The target is the methylmalonic aciduria and homocystinuria type D protein from Pleurocapsales. Its binding site combines a helical face, where hydrophobic side chains lie among charged ones, with neighbouring loops that expose leucines and backbone groups.

The target sequence is: MRSPPNLVFKLNIFNPSSKTKVDVCVASPHQFALEHQQQFLPSWSTPLSYLILVLQQSSISLKESTLEVAAEKERLRAEFIRFGCSLLFTLQDRGYNSDLFDPRTGYPLLASQDMTWDDNAAVKAVLNYPVVNYQQCSLITHPIWEDHVYPSTIATTAPQVLVESGLKQAIATQNWQLK

The starting design, a 74-residue minibinder, is: GEKEFLQLVDDVERIIRKLGKLHGATPEEVEEAVRKAKEYLEAHKAELNTDKKMRDALKEIVGEAKQKFIEARK

Backbone model:
């Protein structure tokens, strides 16, 4: 099995509330993110250090456009925003840039932006997971969960050691269980 | 519940203060934005009874404060 080219490390997590899994993948930014950083995060004067991809296993397949799928996506978005805020508070309190991209819109929570973030493109570029088209929608295929995956992204200029400690704190605060 | 609501209020205040630092807002602008956000959240407390509604409210309030801080610098 070959490692994804940008992956630094991965945390395997269990969410006991939904009885589902979470992969948190800390990665070096892919070339497109570095080249367009001023468009995604124009107020950031320091180059990106890491992308933190948060992949949540969904309780149902996310490929259909039903009300049940929409509700599941919104639940997962809320979980991500809570987790992302915990992490970004920690990193920003230590003096580093950190922001999350809203999975619904691609807009950062804190910064202004000229270009919206595409979580699927980031996961494909960083983790080399396939993206397939279904009914005019782009869908990530997780190697184990298949189409039961909801992708999201946090960006930071913090060093790896602080990303690691911040993740441990955010995981604990979210009541997620590191495996 | 009450615990989740108090966490929402805390999260909103913390985000507004970080927005102020990021976009160069004055202390007066930050305190006014925090006061306004808390008044809104308290007035709508009974309606904010799901995680989705709480996170939607957070995004709306934070987005408004963000826009005001940015526009004041133009």
């Amino acid at each position: 099995m070959r490692s994804p080219p940008n992956l630094v490390f991965k945390l395997n997590i269990f969410n006991p509330s939904s009885k589902t899994k979470v992969d948190v993948c800390v990665a070096s930014p892919h070339q497109f993110a570095l080249e367009h950083q001023q468009q995604f995060l124009p107020s950031w004067s320091t180059p990106l250090s890491y992308l933190i991809l948060v992949l949540q296993q969904s309780s149902i397949s996310l490929k259909e456009s039903t009300l049940e799928v929409a509700a599941e996506k919104e639940r997962l978005r809320a979980e991500f925003i809570r987790f992302g805020c915990s992490l970004l508070f920690t990193l920003q309190d230590r003096g580093y840039n950190s922001d999350l991209f809203d999975p619904r819109t691609g807009y950062p929570l804190l910064a202004s932006q000229d270009m919206t973030w595409d979580d699927n493109a980031a996961v494909k570029a960083v983790l080399n997971y396939p993206v397939v088209n279904y009914q005019q929608c782009s869908l990530i295929t997780h190697p184990i969960w298949e189409d039961h995956v909801y992708p999201s992204t946090i960006a930071t200029t913090a060093p790896q050691v602080l990303v690691e400690s911040g993740l441990k704190q955010a995981i604990a605060t979210q009541n997620w269980q590191l495996k | 519940g009450e615990k989740e609501f108090l966490q929402l209020v805390d999260d909103v205040e913390r985000i507004i203060r970080k927005l102020g630092k990021l976009h160069g807002a004055t202390p007066e602008e930050v305190e006014e934005a925090v006061r306004k956000a808390k008044e809104y959240l308290e007035a709508h407390k009974a309606e904010l009874n799901t995680d989705k509604k709480m996170r939607d409210a957070l995004k709306e309030i934070v987005g408004e404060a963000k826009q005001k801080f940015i526009e004041a610098r133009k």

Binder helix 1 runs across target F89, Q92 and D93 to the loop around L110. Binder helix 3 follows the target helix from E74 to R82 and reaches the same loop. All structures, and the effect of every edit, are computed predictions rather than measurements. Each design is compared with the parent sequence, meaning the best design up to that point.

The first design, L19W/R55W, replaces a helix 1 leucine resting on target L110 and a helix 3 arginine lying against target A78 and I81, near R82. It scores below the parent sequence. The binder cannot be placed reliably, so new contacts are unknown, although one or both tryptophans may be too bulky.

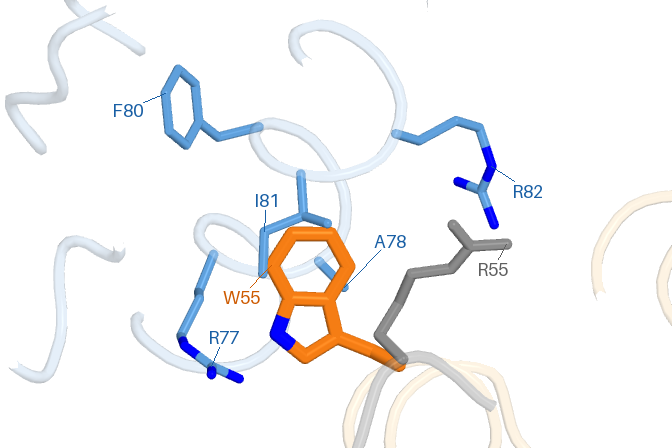
R55W is overlaid on the parent pose near target A78, I81 and R82, with the old side chain gray, the new one orange and target residues blue. Throughout, dashed lines are the polar contacts of just the one model drawn; the text follows the consensus of the predictions, so the two can differ.

V62W/K66Y alters helix 3, where V62 grazes target L109 and K66 hydrogen bonds to the backbone of target P108 and A111. The pair is expected to reduce affinity, and the modelled arrangement is uncertain. Crowding of the loop or loss of the lysine's hydrogen bonds could each be responsible.

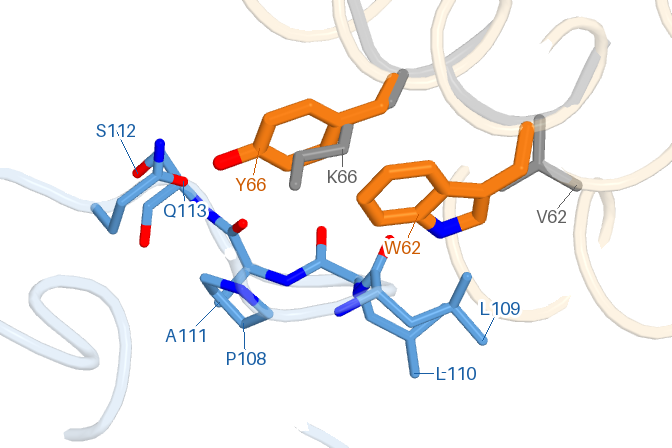
V62W and K66Y are overlaid on the parent pose beside target P108 to Q113.

H23L exchanges the helix 1 histidine that hydrogen bonds to the backbone of target L110. This edit is predicted to diminish binding. No dependable complex emerges, but a leucine side chain cannot form that bond, which suggests that the position needs a polar group.

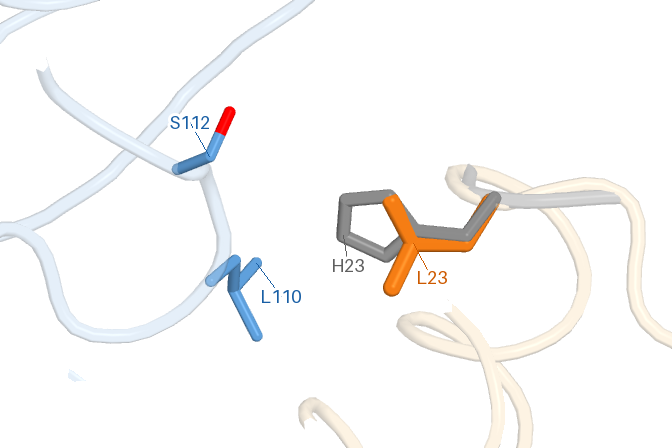
H23L is superimposed on the parent pose near target L110 and S112.

K66E reverses the charge of the lysine that lies against target L110 and A111 and bonds to the loop backbone. The design is expected to be a weaker binder, and its placement is unresolved. Glutamate cannot donate hydrogen bonds to backbone carbonyls as lysine does, a likely cause of the decline.

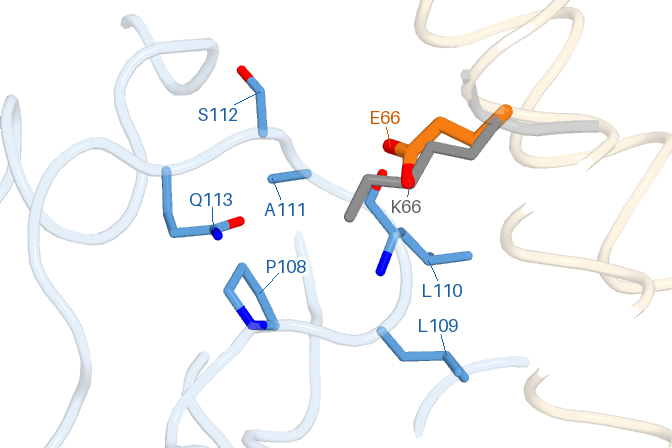
K66E is overlaid on the parent pose near target P108, L110 and A111.

I15K/H23R puts basic residues in helix 1, where I15 touches target F89 and H23 bonds to the backbone of target L110. It scores below the parent sequence, with no trustworthy binding geometry. Burying lysine on a hydrophobic surface may be costly, though its effect cannot be separated from the arginine's.

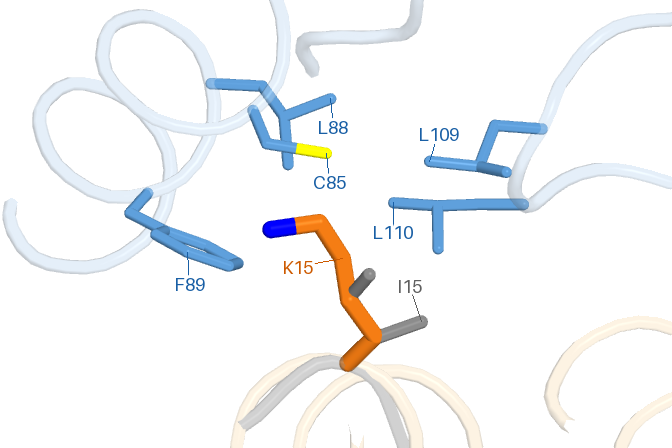
I15K is superimposed on the parent pose among target C85, F89, L109 and L110.

K52E reverses the charge of a helix 3 lysine that rests against target E74. It is predicted to boost binding greatly and is carried forward. E52 only brushes target E74, R75 and A78, while binder R55 now packs against target R82. These light contacts hardly explain so large a gain; an acid may simply suit a target helix bearing R75, R77 and R82.

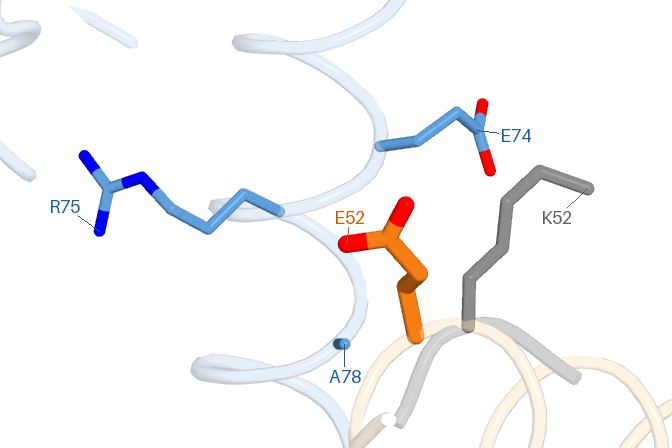
K52E is shown with target E74, R75 and A78.

R14L/L22I edits helix 1, where R14 lies on target F89 and forms a salt bridge with D93, and L22 touches target S43 and L110. The design is expected to be a weaker binder. L14 and I22 retain target F89 and L110 respectively, but the links to D93 and S43 disappear, as does packing by binder D11 and R55. The lost salt bridge is a plausible cause, although neither edit is isolated.

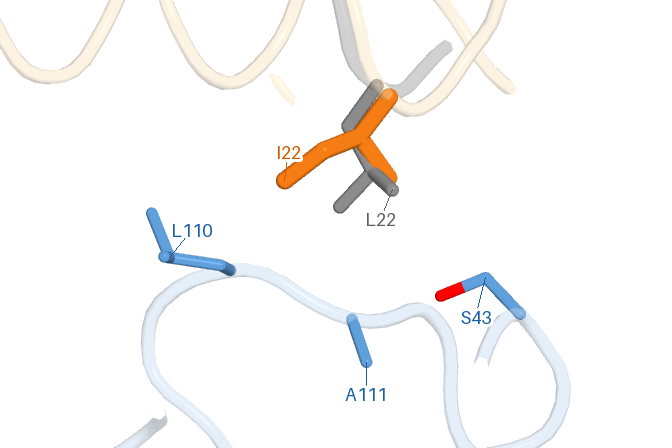
L22I is shown beside target S43, L110 and A111.

I15L/D56S changes the isoleucine on target F89 and a helix 3 aspartate that pairs with target R77 and R104 but sits near E74. It scores above the parent sequence, and both edits are kept. L15 reaches target L109 as well as F89, binder K59 and V62 also settle against L109, and S56 scarcely meets target R77. Better hydrophobic packing, or less repulsion from target E74, may outweigh the lost salt bridges.

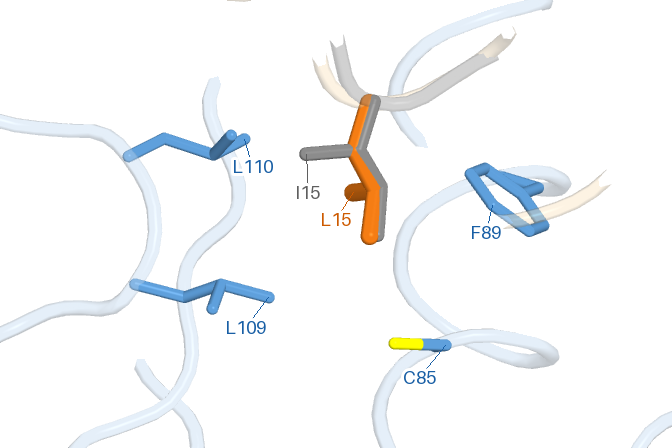
I15L is shown among target C85, F89, L109 and L110.

D11L replaces a helix 1 aspartate lying against target F89. The edit is expected to reduce affinity sharply. L11 still touches that ring, while binder K66 loses a hydrogen bond to target Q113 and binder D51 no longer sits close to target E79. These small shifts do not account for the size of the drop.

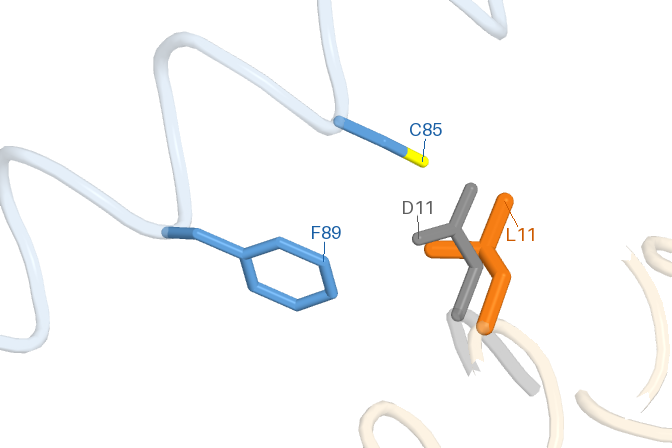
D11L is shown next to target C85 and F89.

R14L/H23Y replaces the arginine paired with target D93 and the histidine that contacts target L110, A111 and S112. The design scores far below the parent sequence and cannot be positioned with confidence. R14L has now appeared in two unfavorable designs, which points toward the salt bridge, though this pair alone cannot exclude the tyrosine.

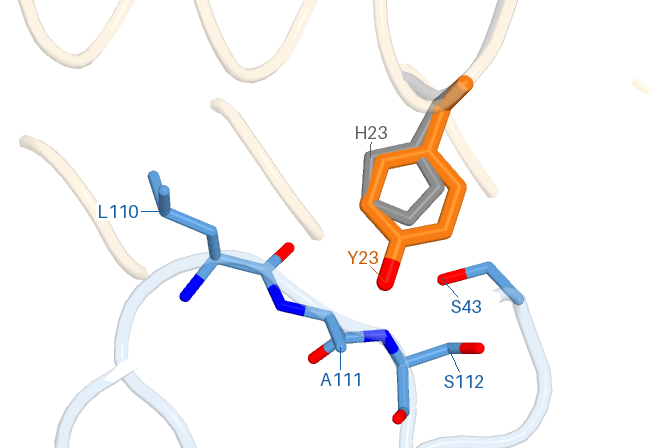
H23Y is overlaid on the parent pose near target S43, L110, A111 and S112.

V62E substitutes an acid for the helix 3 valine packed against target L109. It is predicted to diminish binding severely, leaving no well-defined complex. The likely penalty is stripping water from a carboxylate beside a leucine that offers it no polar partner.

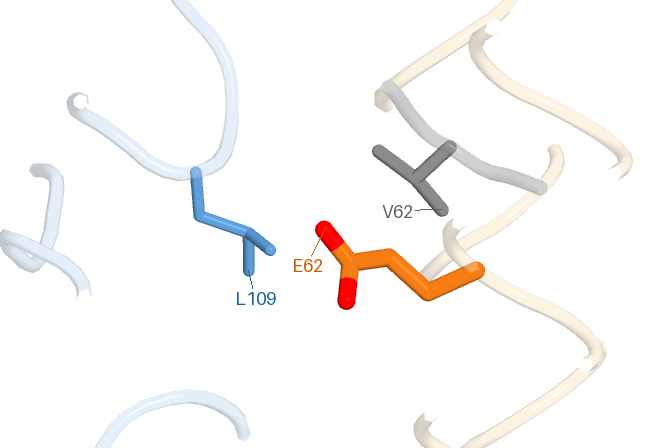
V62E is shown with target L109.

K59M/K66V exchanges two helix 3 lysines: K59 touches target L109 and pairs with D102, while K66 hydrogen bonds to target P108, A111 and Q113. The design scores below the parent sequence. M59 lies against target I81, D102 and L109 without the salt bridge, and V66 only skims target L109 and L110. Losing the loop hydrogen bonds is a reasonable explanation, consistent with K66E, but the methionine may contribute.

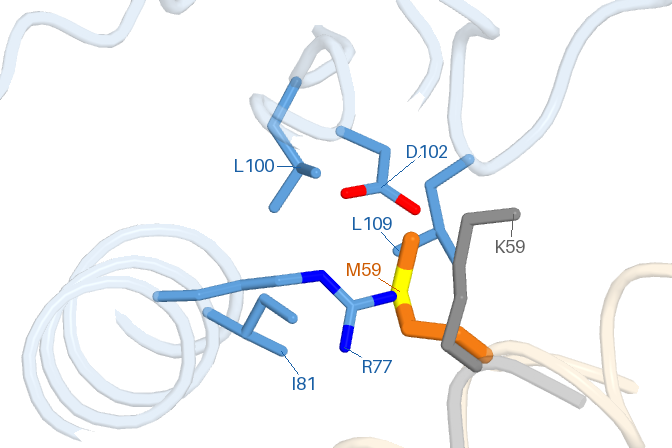
K59M is shown among target R77, I81, D102 and L109.

R55I replaces the arginine that lies across target A78, I81 and R82, close to the positive charge of the last. The edit is expected to enhance affinity and joins the parent sequence. I55 keeps the same neighbours, binder L22 gains target A111, and binder K59 shifts from target L109 toward I81 and R77. A compact hydrophobic residue probably preserves packing without repulsion, and without the bulk of the earlier tryptophan.

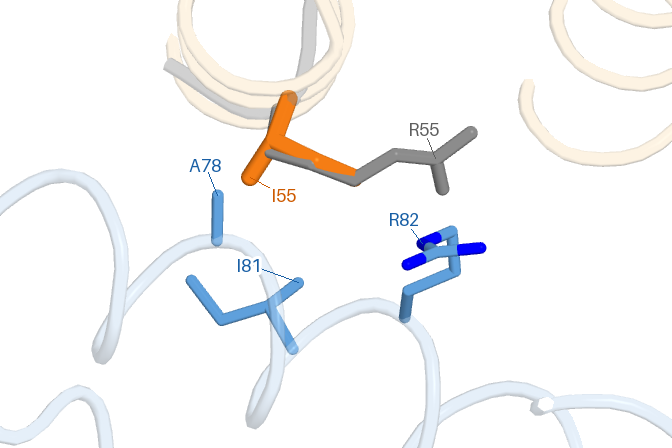
R55I is shown against target A78, I81 and R82.

H23Y, now alone, changes the histidine that bonds to the backbone of target L110 and rests on A111 and S112. It scores about level with the parent sequence and is not retained. Y23 hydrogen bonds to the backbone of target L110 and S112, but binder L22 and I70 lose packing on that loop, so gains and losses may cancel. This tolerance makes R14L the likelier source of the R14L/H23Y decline, although the parent sequence has since changed.

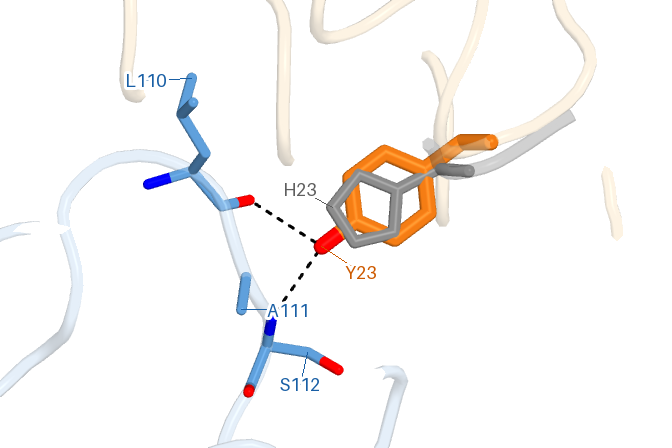
H23Y is shown beside target L110, A111 and S112.

H23Y/D51G combines that edit with replacement of a helix 3 aspartate that forms a salt bridge with target R82 but lies near E79. Predicted binding is essentially unchanged, and the parent sequence stands. Y23 makes the same backbone bonds, while G51 hardly reaches target A78. The aspartate's attraction and repulsion may roughly balance, making it dispensable.

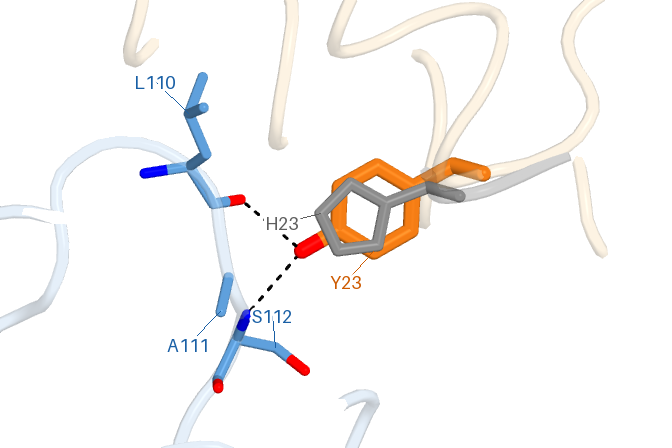
H23Y, from the H23Y/D51G design, is shown with target L110, A111 and S112.

K18Q/K59V removes a lysine from each contacting helix. K18 touches target F89, hydrogen bonds to Q92 and pairs with D93; K59 touches target I81 and pairs with D102, but approaches the positive R77. The design is expected to be a stronger binder, and both edits are carried forward. Q18 rests on target Q92, V59 rests on target I81, and binder L15 gains target L110. Reduced repulsion and closer packing may compensate for the lost salt bridges, though the benefit cannot be assigned to either edit.

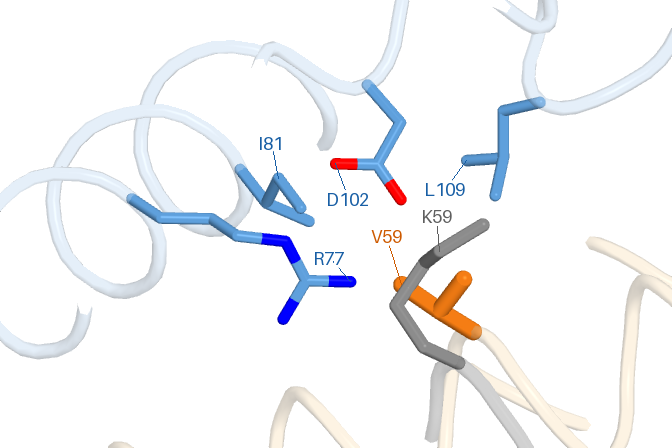
K59V is shown among target R77, I81, D102 and L109.

L22N puts an amide in place of the helix 1 leucine touching target S43, L110 and A111. Predicted affinity stays about the same, and leucine is retained. N22 makes only a glancing contact with target L110, suggesting that packing at this position contributes little.

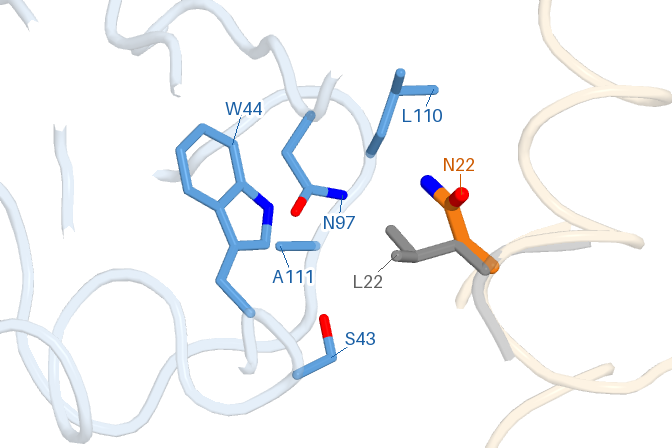
L22N is shown near target S43, W44, N97, L110 and A111.

The best design overall carries I15L/K18Q/K52E/R55I/D56S/K59V. It scores far above the starting design, and its interface is predicted with confidence.

Its sequence is: GEKEFLQLVDDVERLIRQLGKLHGATPEEVEEAVRKAKEYLEAHKAELNTDEKMISALVEIVGEAKQKFIEARK

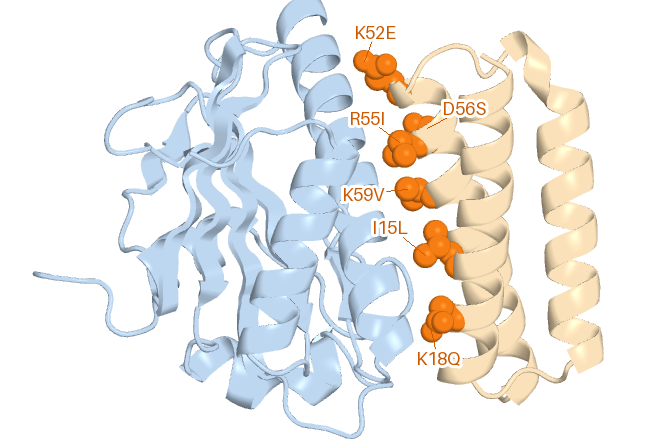
The final complex is shown with the target pale blue, the binder pale orange and the side chains that differ from the start as orange spheres.

Against this target, the predictions favor an interface built on modest aliphatic side chains. Binder L15 covers target C85, F89, L109 and L110, binder I55 and V59 meet target I81, and binder L19 and V62 rest on target L110 and L109 respectively. At the edge of this patch, the target loop favors hydrogen bond donors that can reach its backbone: lysine at binder position 66, and histidine or tyrosine at 23.

The favored charges depend on position. Glutamate at binder position 52 gives the largest predicted gain, binder D11 is strongly preferred to leucine, and binder R14 appears worth keeping opposite target D93. Salt bridges from binder positions 18, 51, 56 and 59 proved expendable in the combinations modelled, and position 22 tolerates asparagine. The predictions argue against an acid at binder position 62 or 66 and leucine at 23 and, less firmly because the edits are paired, against lysine at 15 or tryptophan in the hydrophobic patch.